# Substitutions at the interface of a nanobody and a DUF6626 family protein

The starting design was a 113-residue nanobody (VHH), modelled with all three complementarity-determining regions (CDRs) against helices and adjoining loops of a DUF6626 family protein from Spiribacter sp. SP10B. All structures and binding effects described here were computed, and would need to be confirmed by experiment.

Target sequence: MEKEMAINFLDEVYTQLEQLDLVSSRREFCEQWLGRAEGYVRTLRFYRYQPSVDVLSVLANRLDHYARHFSKSDVVVQERLETLKGDCWRDIEQRSRLAWMRAEASRSRERRQGDDVETQYKESMNG

Starting nanobody: QVQLQESGGGLVQAGGSLRLSCAASGNLADFPYTGWYRQAPGKEREFVAAIGRKGLANYADSVKGRFTISRDNAKNTVYLQMNSLKPEDTAVYYCASDFGDYWGQGTQVTVSS

Predicted structure:
Amino acid sequence: MEKEMAINFLDEVYTQLEQLDLVSSRREFCEQWLGRAEGYVRTLRFYRYQPSVDVLSVLANRLDHYARHFSKSDVVVQERLETLKGDCWRDIEQRSRLAWMRAEASRSRERRQGDDVETQYKESMNG
Amino acid sequence: QVQLQESGGGLVQAGGSLRLSCAASGNLADFPYTGWYRQAPGKEREFVAAIGRKGLANYADSVKGRFTISRDNAKNTVYLQMNSLKPEDTAVYYCASDFGDYWGQGTQVTVSS
């Protein structure tokens, strides 16, 4: 569902970066923009995993780097890069909000019943 | 590490032309953009032009129409053709890869009236 949108997002970012002459191959995208090995996006797609928060953070910082430099030469390019950067941070923020809500629900259940926890590590898998 | 070496600077009269070259010790294609910045005495270093690996060029407003950036991948070199030079173009010109992650030593351009 929303995890499928995150994989589509990475493909969209790649397409825009290629159009802007900022990447020349999917390997370069993975290695230089995501900080991961060439097969990373294929692996995410195969297992239906989301990219990890640290990958999205790396991507956001790379987008910011180039957006700042285009601000003096091509405002349209700057705006496109800023939009993609913003999408990275919105995803990260939403995950943080959901994690906080799960922790709150667990504390409420613990006060009533006195146990249980669990599972957030799956989204950082394969990073 | 990449080392960048500028050449082609010098003294020229207003209205004249110069062509700057930037040769690299590493592969310039490892960086999405390579370009030129300049710094006049007492001023901040400013963007002049940049070119991507596939040839997409960007220019500062102050040089549009007068300067042309180009690249020759076989020679691993980026060029800045500067036409219709003005005294205001007087500066040290720096080659930079990836918008200033790596810098050359600079080459002086002096435009006399």

Numbering is sequential along each chain and follows no antibody scheme. In CDR1, P32 and Y33 lay against target L22. CDR2 followed the target segment from E18 to L22, with binder R53 forming a salt bridge to target E28. In CDR3, D98 and F99 met a helical face bearing the rings of target Y66, H69 and F70, while framework F47 touched target S73.

## CDR2 and the aromatic helix face

Trial 1 made the substitution L56E in CDR2, and predicted affinity fell. The leucine had rested against target L20, whereas the variant could not be placed reliably. Glutamate probably suited this site poorly because it replaced a hydrophobic contact with a negative charge near target D21.

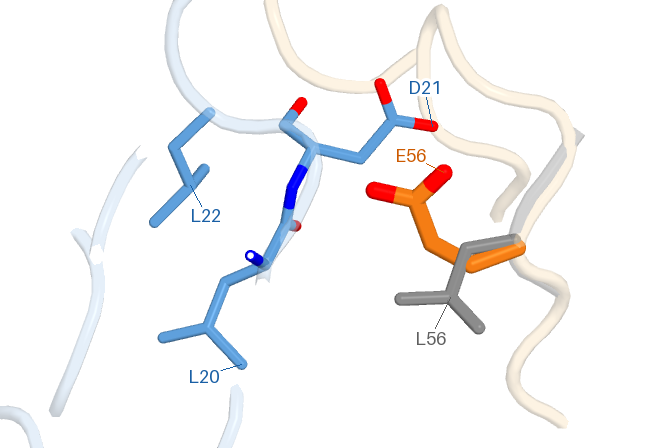
L56E laid onto the earlier pose, with the old side chain gray, the new one orange, and target L20, D21 and L22 blue. Dashes in these pictures mark polar contacts in a single prediction; the discussion ignores those that don't recur across predictions.

In trial 2, F99Q in CDR3 gave a poorer predicted binder. The phenylalanine had nestled among target Y66, H69 and F70, with its backbone hydrogen-bonded to H69. No dependable binding mode emerged for the variant, suggesting that a flexible polar amide could not replace that nonpolar surface.

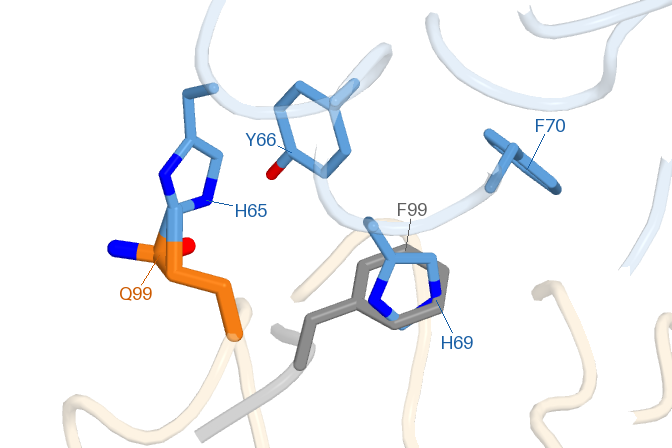
F99Q beside target H65, Y66, H69 and F70.

Trial 3 tested F99H, which also lowered predicted affinity. Histidine kept a ring at the position facing target Y66, H69 and F70, yet the nanobody's placement became uncertain. Hydrophobic character may therefore have mattered more than simply having a ring.

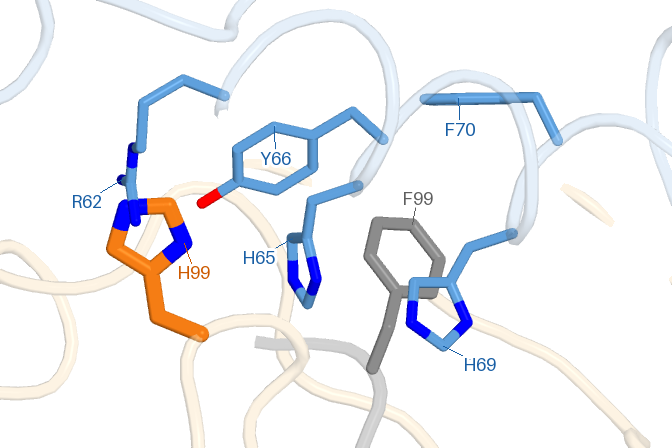
F99H laid onto the earlier pose, with target H65, Y66, H69 and F70.

Trial 4 combined G52M, R53L and N58Q in CDR2, and predicted affinity dropped. Binder G52 had only grazed target D21, R53 had bonded to target E28 and the L22 backbone, and N58 had touched target F70. Crowding at the former glycine and removal of the positive charge were both plausible causes, but no reliable complex was available to examine.

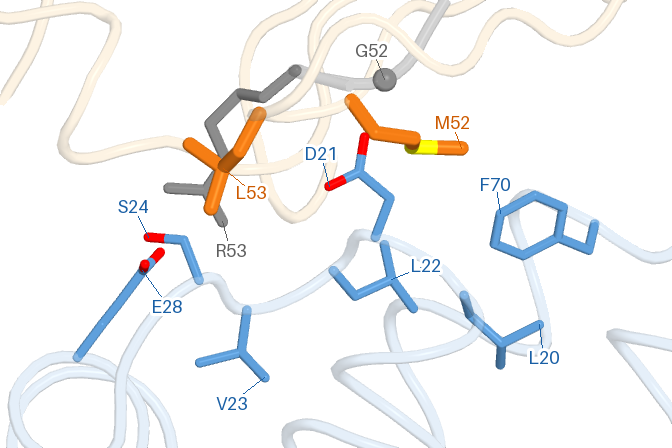
G52M and R53L near target D21, L22 and E28.

Trial 5 introduced N58Y alone, and predicted affinity rose. Where asparagine had touched only target F70, tyrosine also reached target D74 and V77, and framework F47 gained a contact with target K72. The larger ring apparently covered surface that asparagine had left open. This variant replaced the starting design as the baseline.

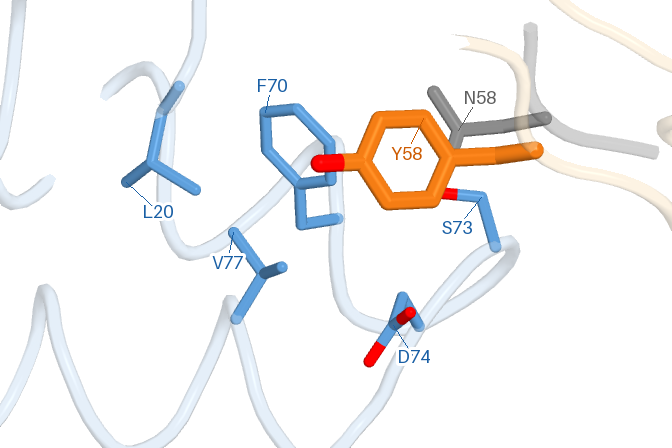
N58Y with target L20, F70, D74 and V77.

## The CDR1 and CDR3 sides of the interface

In trial 6, Y33E, R53S and F99K, one in each CDR, produced a far poorer predicted binder. Binder Y33 had contacted target D21, L22 and F70 and hydrogen-bonded to the L20 backbone. The substitutions removed that ring, the arginine paired with target E28 and the ring on the helix face, leaving no well-defined complex and no way to apportion the loss.

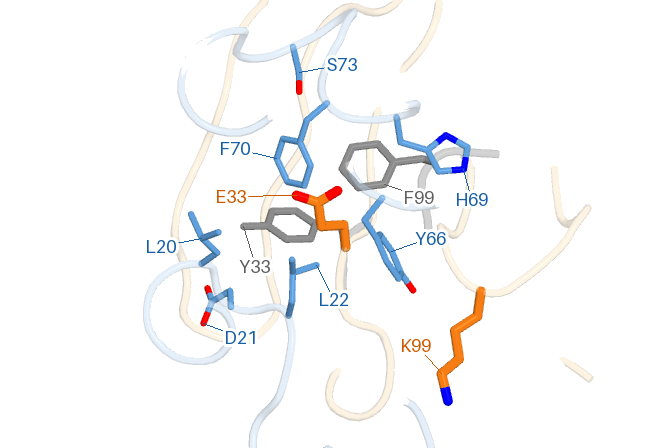
Y33E and F99K laid onto the earlier pose, with target D21, L22, Y66, H69 and F70.

Trial 7 paired R53L in CDR2 with D98I in CDR3, and predicted affinity fell sharply. Neither aliphatic side chain could reproduce the earlier polar links, from binder R53 to target E28 and from binder D98 to target Y66. Either loss may have contributed, although the variant's own contacts could not be established.

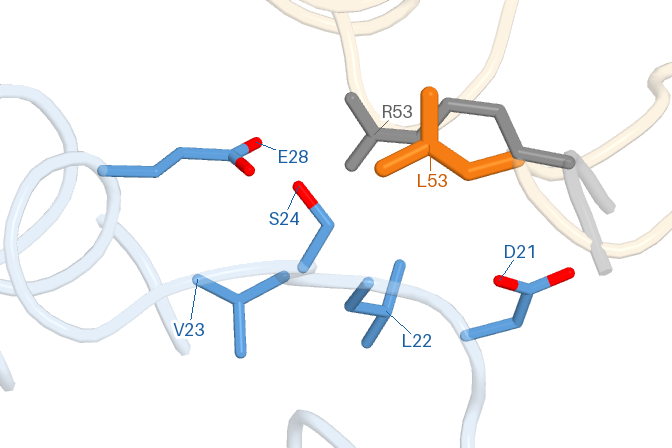
R53L near target L22, S24 and E28.

With F99V in trial 8, predicted affinity declined. Valine kept the contacts with target Y66 and H69 and added H65, but no longer reached F70. Binder D98 also stopped packing against target Y66. The smaller hydrophobic residue seemed to preserve the binding mode while filling this site less well.

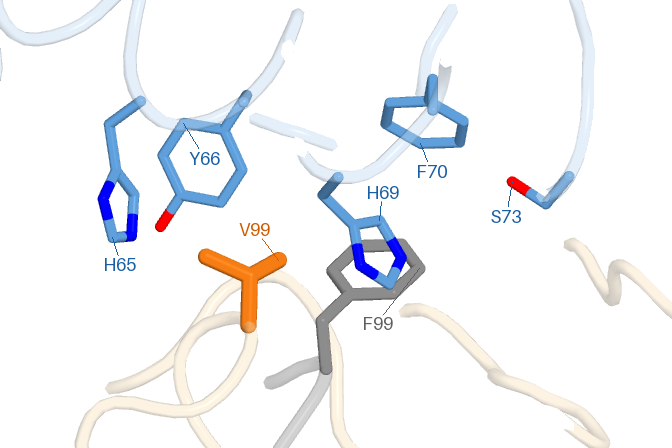
F99V against target H65, Y66, H69 and F70.

Trial 9 placed P32N in CDR1, giving a much poorer predicted binder. Proline had leaned on target L22, and the variant had no trustworthy placement. In this background, proline's nonpolar ring or its restraint of the backbone may have helped to seat the loop.

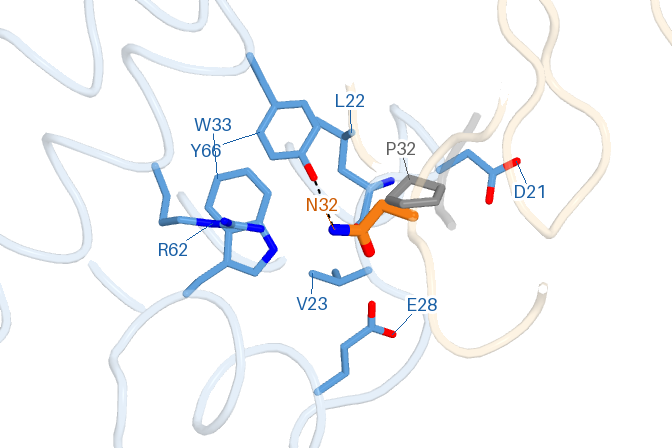
P32N near target L22, E28 and Y66.

Trial 10 brought together D30I, L56I and G100T, and predicted affinity fell. Binder positions 30 (CDR1) and 100 (CDR3) made no consistent target contact before or after. In the baseline, L56 touched target L20 and D21 and bonded to D21 through its backbone, whereas I56 kept only the packing against D21. That loss may have mattered, as may indirect effects of the other substitutions on loop shape.

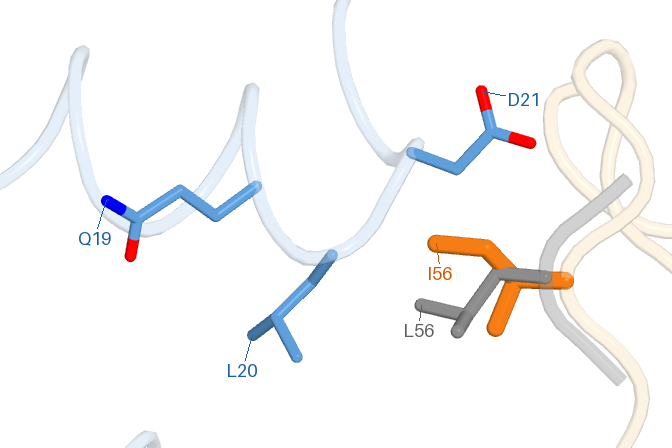
L56I beside target Q19, L20 and D21.

Trial 11 combined P32N, R53W and F99V, and predicted affinity rose. Binder N32 exchanged proline's contact with target L22 for packing and a hydrogen bond with target E28. Binder W53 lacked arginine's salt bridge to E28, instead lying against target S24 and bonding through its backbone to target D21. Binder V99 again traded target F70 for H65, now with a backbone hydrogen bond. Meanwhile, binder Y33 left target L20 and D21 for Y66 and H69, hydrogen-bonding to the latter, and framework F47 lost target K72.

P32N and F99V had each been unfavorable alone on the same baseline, so their effects seemed to depend on context. Replacing the arginine may have freed target E28 for the asparagine, but R53W was never tested alone. All three substitutions entered the baseline.

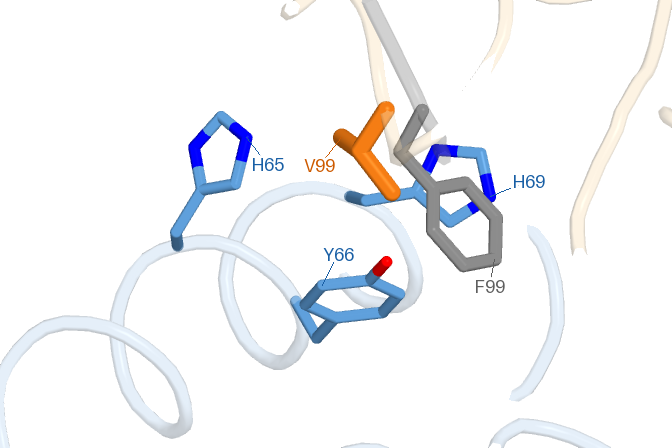
F99V with target H65, Y66 and H69, the old binder laid onto the new pose.

## Around target D21 and the neighboring helices

In trial 12, L56M and Y58S in CDR2 lowered predicted affinity steeply. In the baseline, L56 lay against target L20 and D21, while Y58 touched target F70 and now hydrogen-bonded to the target L20 backbone. The variant could not be positioned with confidence. Serine was probably too short to span those partners, although methionine may have shared the responsibility.

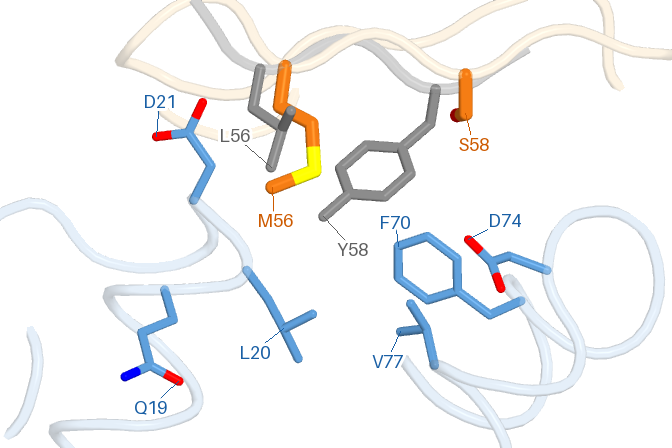
L56M and Y58S with target L20, D21 and F70.

Trial 13 paired L56I in CDR2 with D98R in CDR3 and yielded a better predicted binder. Binder I56 lost target L20 but kept both its packing and its backbone hydrogen bond with target D21. Binder D98 had bonded through its backbone to target H65, whereas R98 lay against target Q32. Elsewhere, binder N32 gained a hydrogen bond to target S24, and binder Y33 lost target F70. Arginine's longer reach may have helped, but neither substitution was isolated, and both were carried forward.

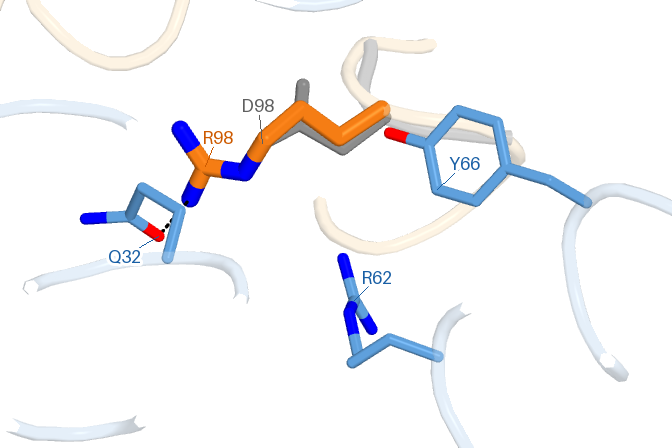
D98R with target Q32, R62 and Y66.

Trial 14 introduced Y33R in CDR1 and K54R in CDR2, and predicted affinity fell markedly. Binder R33 gave up tyrosine's contacts with target Y66 and H69, forming salt bridges to target D21 and E28 and hydrogen bonds along the adjacent loop. Binder R54 formed a salt bridge with target D21 in place of lysine's with E18. Binder N32 lost its bond to target S24 and its packing against E28, while binder Y58 reached target V77. The new polar contacts apparently did not repay the losses, perhaps because burying charged groups is costly.

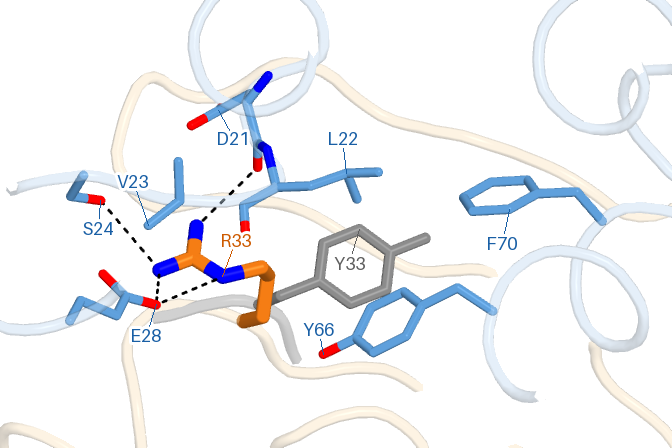
Y33R among target D21, L22, S24, E28 and Y66.

Y33W and R98S, in trial 15, made a far poorer predicted binder. Tryptophan retained target L22 and Y66 and added F70, but lost the packing and hydrogen bond with target H69. Serine gave up target Q32 and only brushed target R62, H65 and Y66. Either loss could have accounted for the decline.

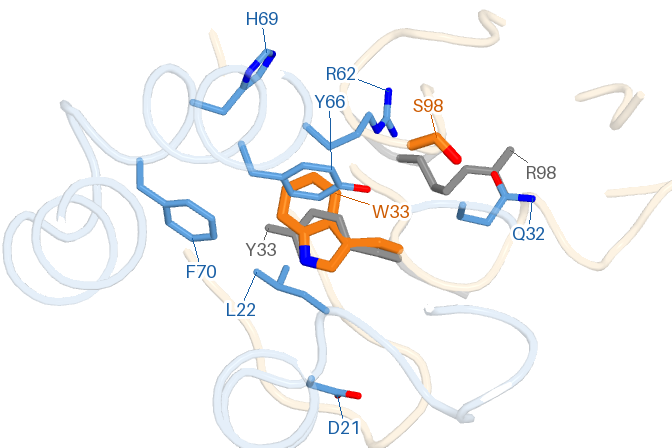
Binder substitutions Y33W and R98S with target L22, Q32, Y66, H69 and F70.

Trial 16 tested V99L in CDR3, and predicted affinity fell. Leucine made the same contacts as valine with target H65, Y66 and H69, so these did not explain the result. However, binder Y33 no longer packed against target H69, hinting that the longer side chain had disturbed a neighbor.

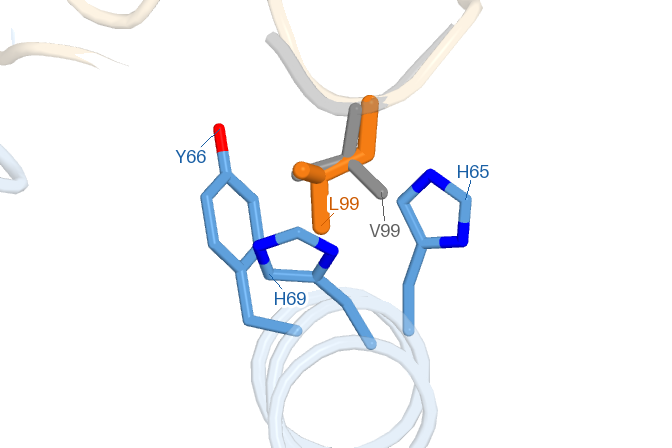
V99L against target H65, Y66 and H69.

## The interface as a whole

The best design came from trial 13 and carried P32N, R53W, L56I, N58Y, D98R and F99V. It was a far better predicted binder than the starting nanobody. Its confidently modelled interface also included a hydrogen bond from framework Y37 to target H69 and a salt bridge from binder D101 to target R62.

Final nanobody: QVQLQESGGGLVQAGGSLRLSCAASGNLADFNYTGWYRQAPGKEREFVAAIGWKGIAYYADSVKGRFTISRDNAKNTVYLQMNSLKPEDTAVYYCASRVGDYWGQGTQVTVSS

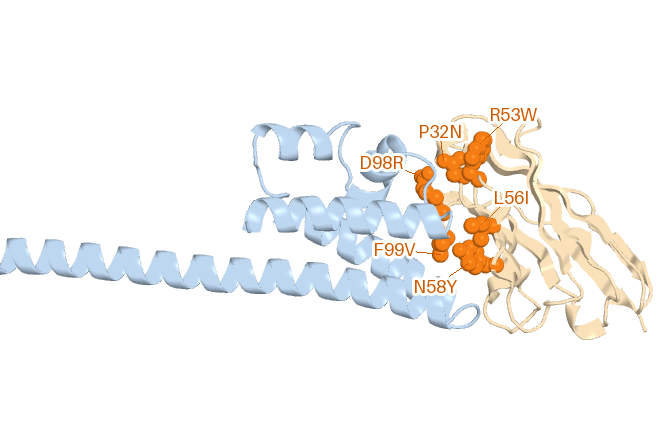
The final complex, with the target pale blue, the binder pale orange and side chains that differ from the start as orange spheres.

The predictions favored a binder that held both the target's D21 loop and its helix face from H65 to F70. At the loop, this meant backbone hydrogen bonds from binder residues 53 to 56, lysine at 54 opposite target E18, and a branched hydrophobic residue at 56. At the helix, it meant tyrosines at binder positions 33 and 58, each combining packing with hydrogen bonding, and a hydrophobic residue at 99. N58Y was the only gain traced to a single substitution. Binder N32, W53 and V99 were favored as a set, as were I56 and R98.

The predictions disfavored an acid at binder position 56, polar residues at 99, and leucine in place of valine there. Combinations that replaced Y33, shortened Y58, or put leucine or serine at 53 also fared poorly. Overall, they favored side chains that fitted together across the loops over the mere addition of salt bridges and hydrogen bonds.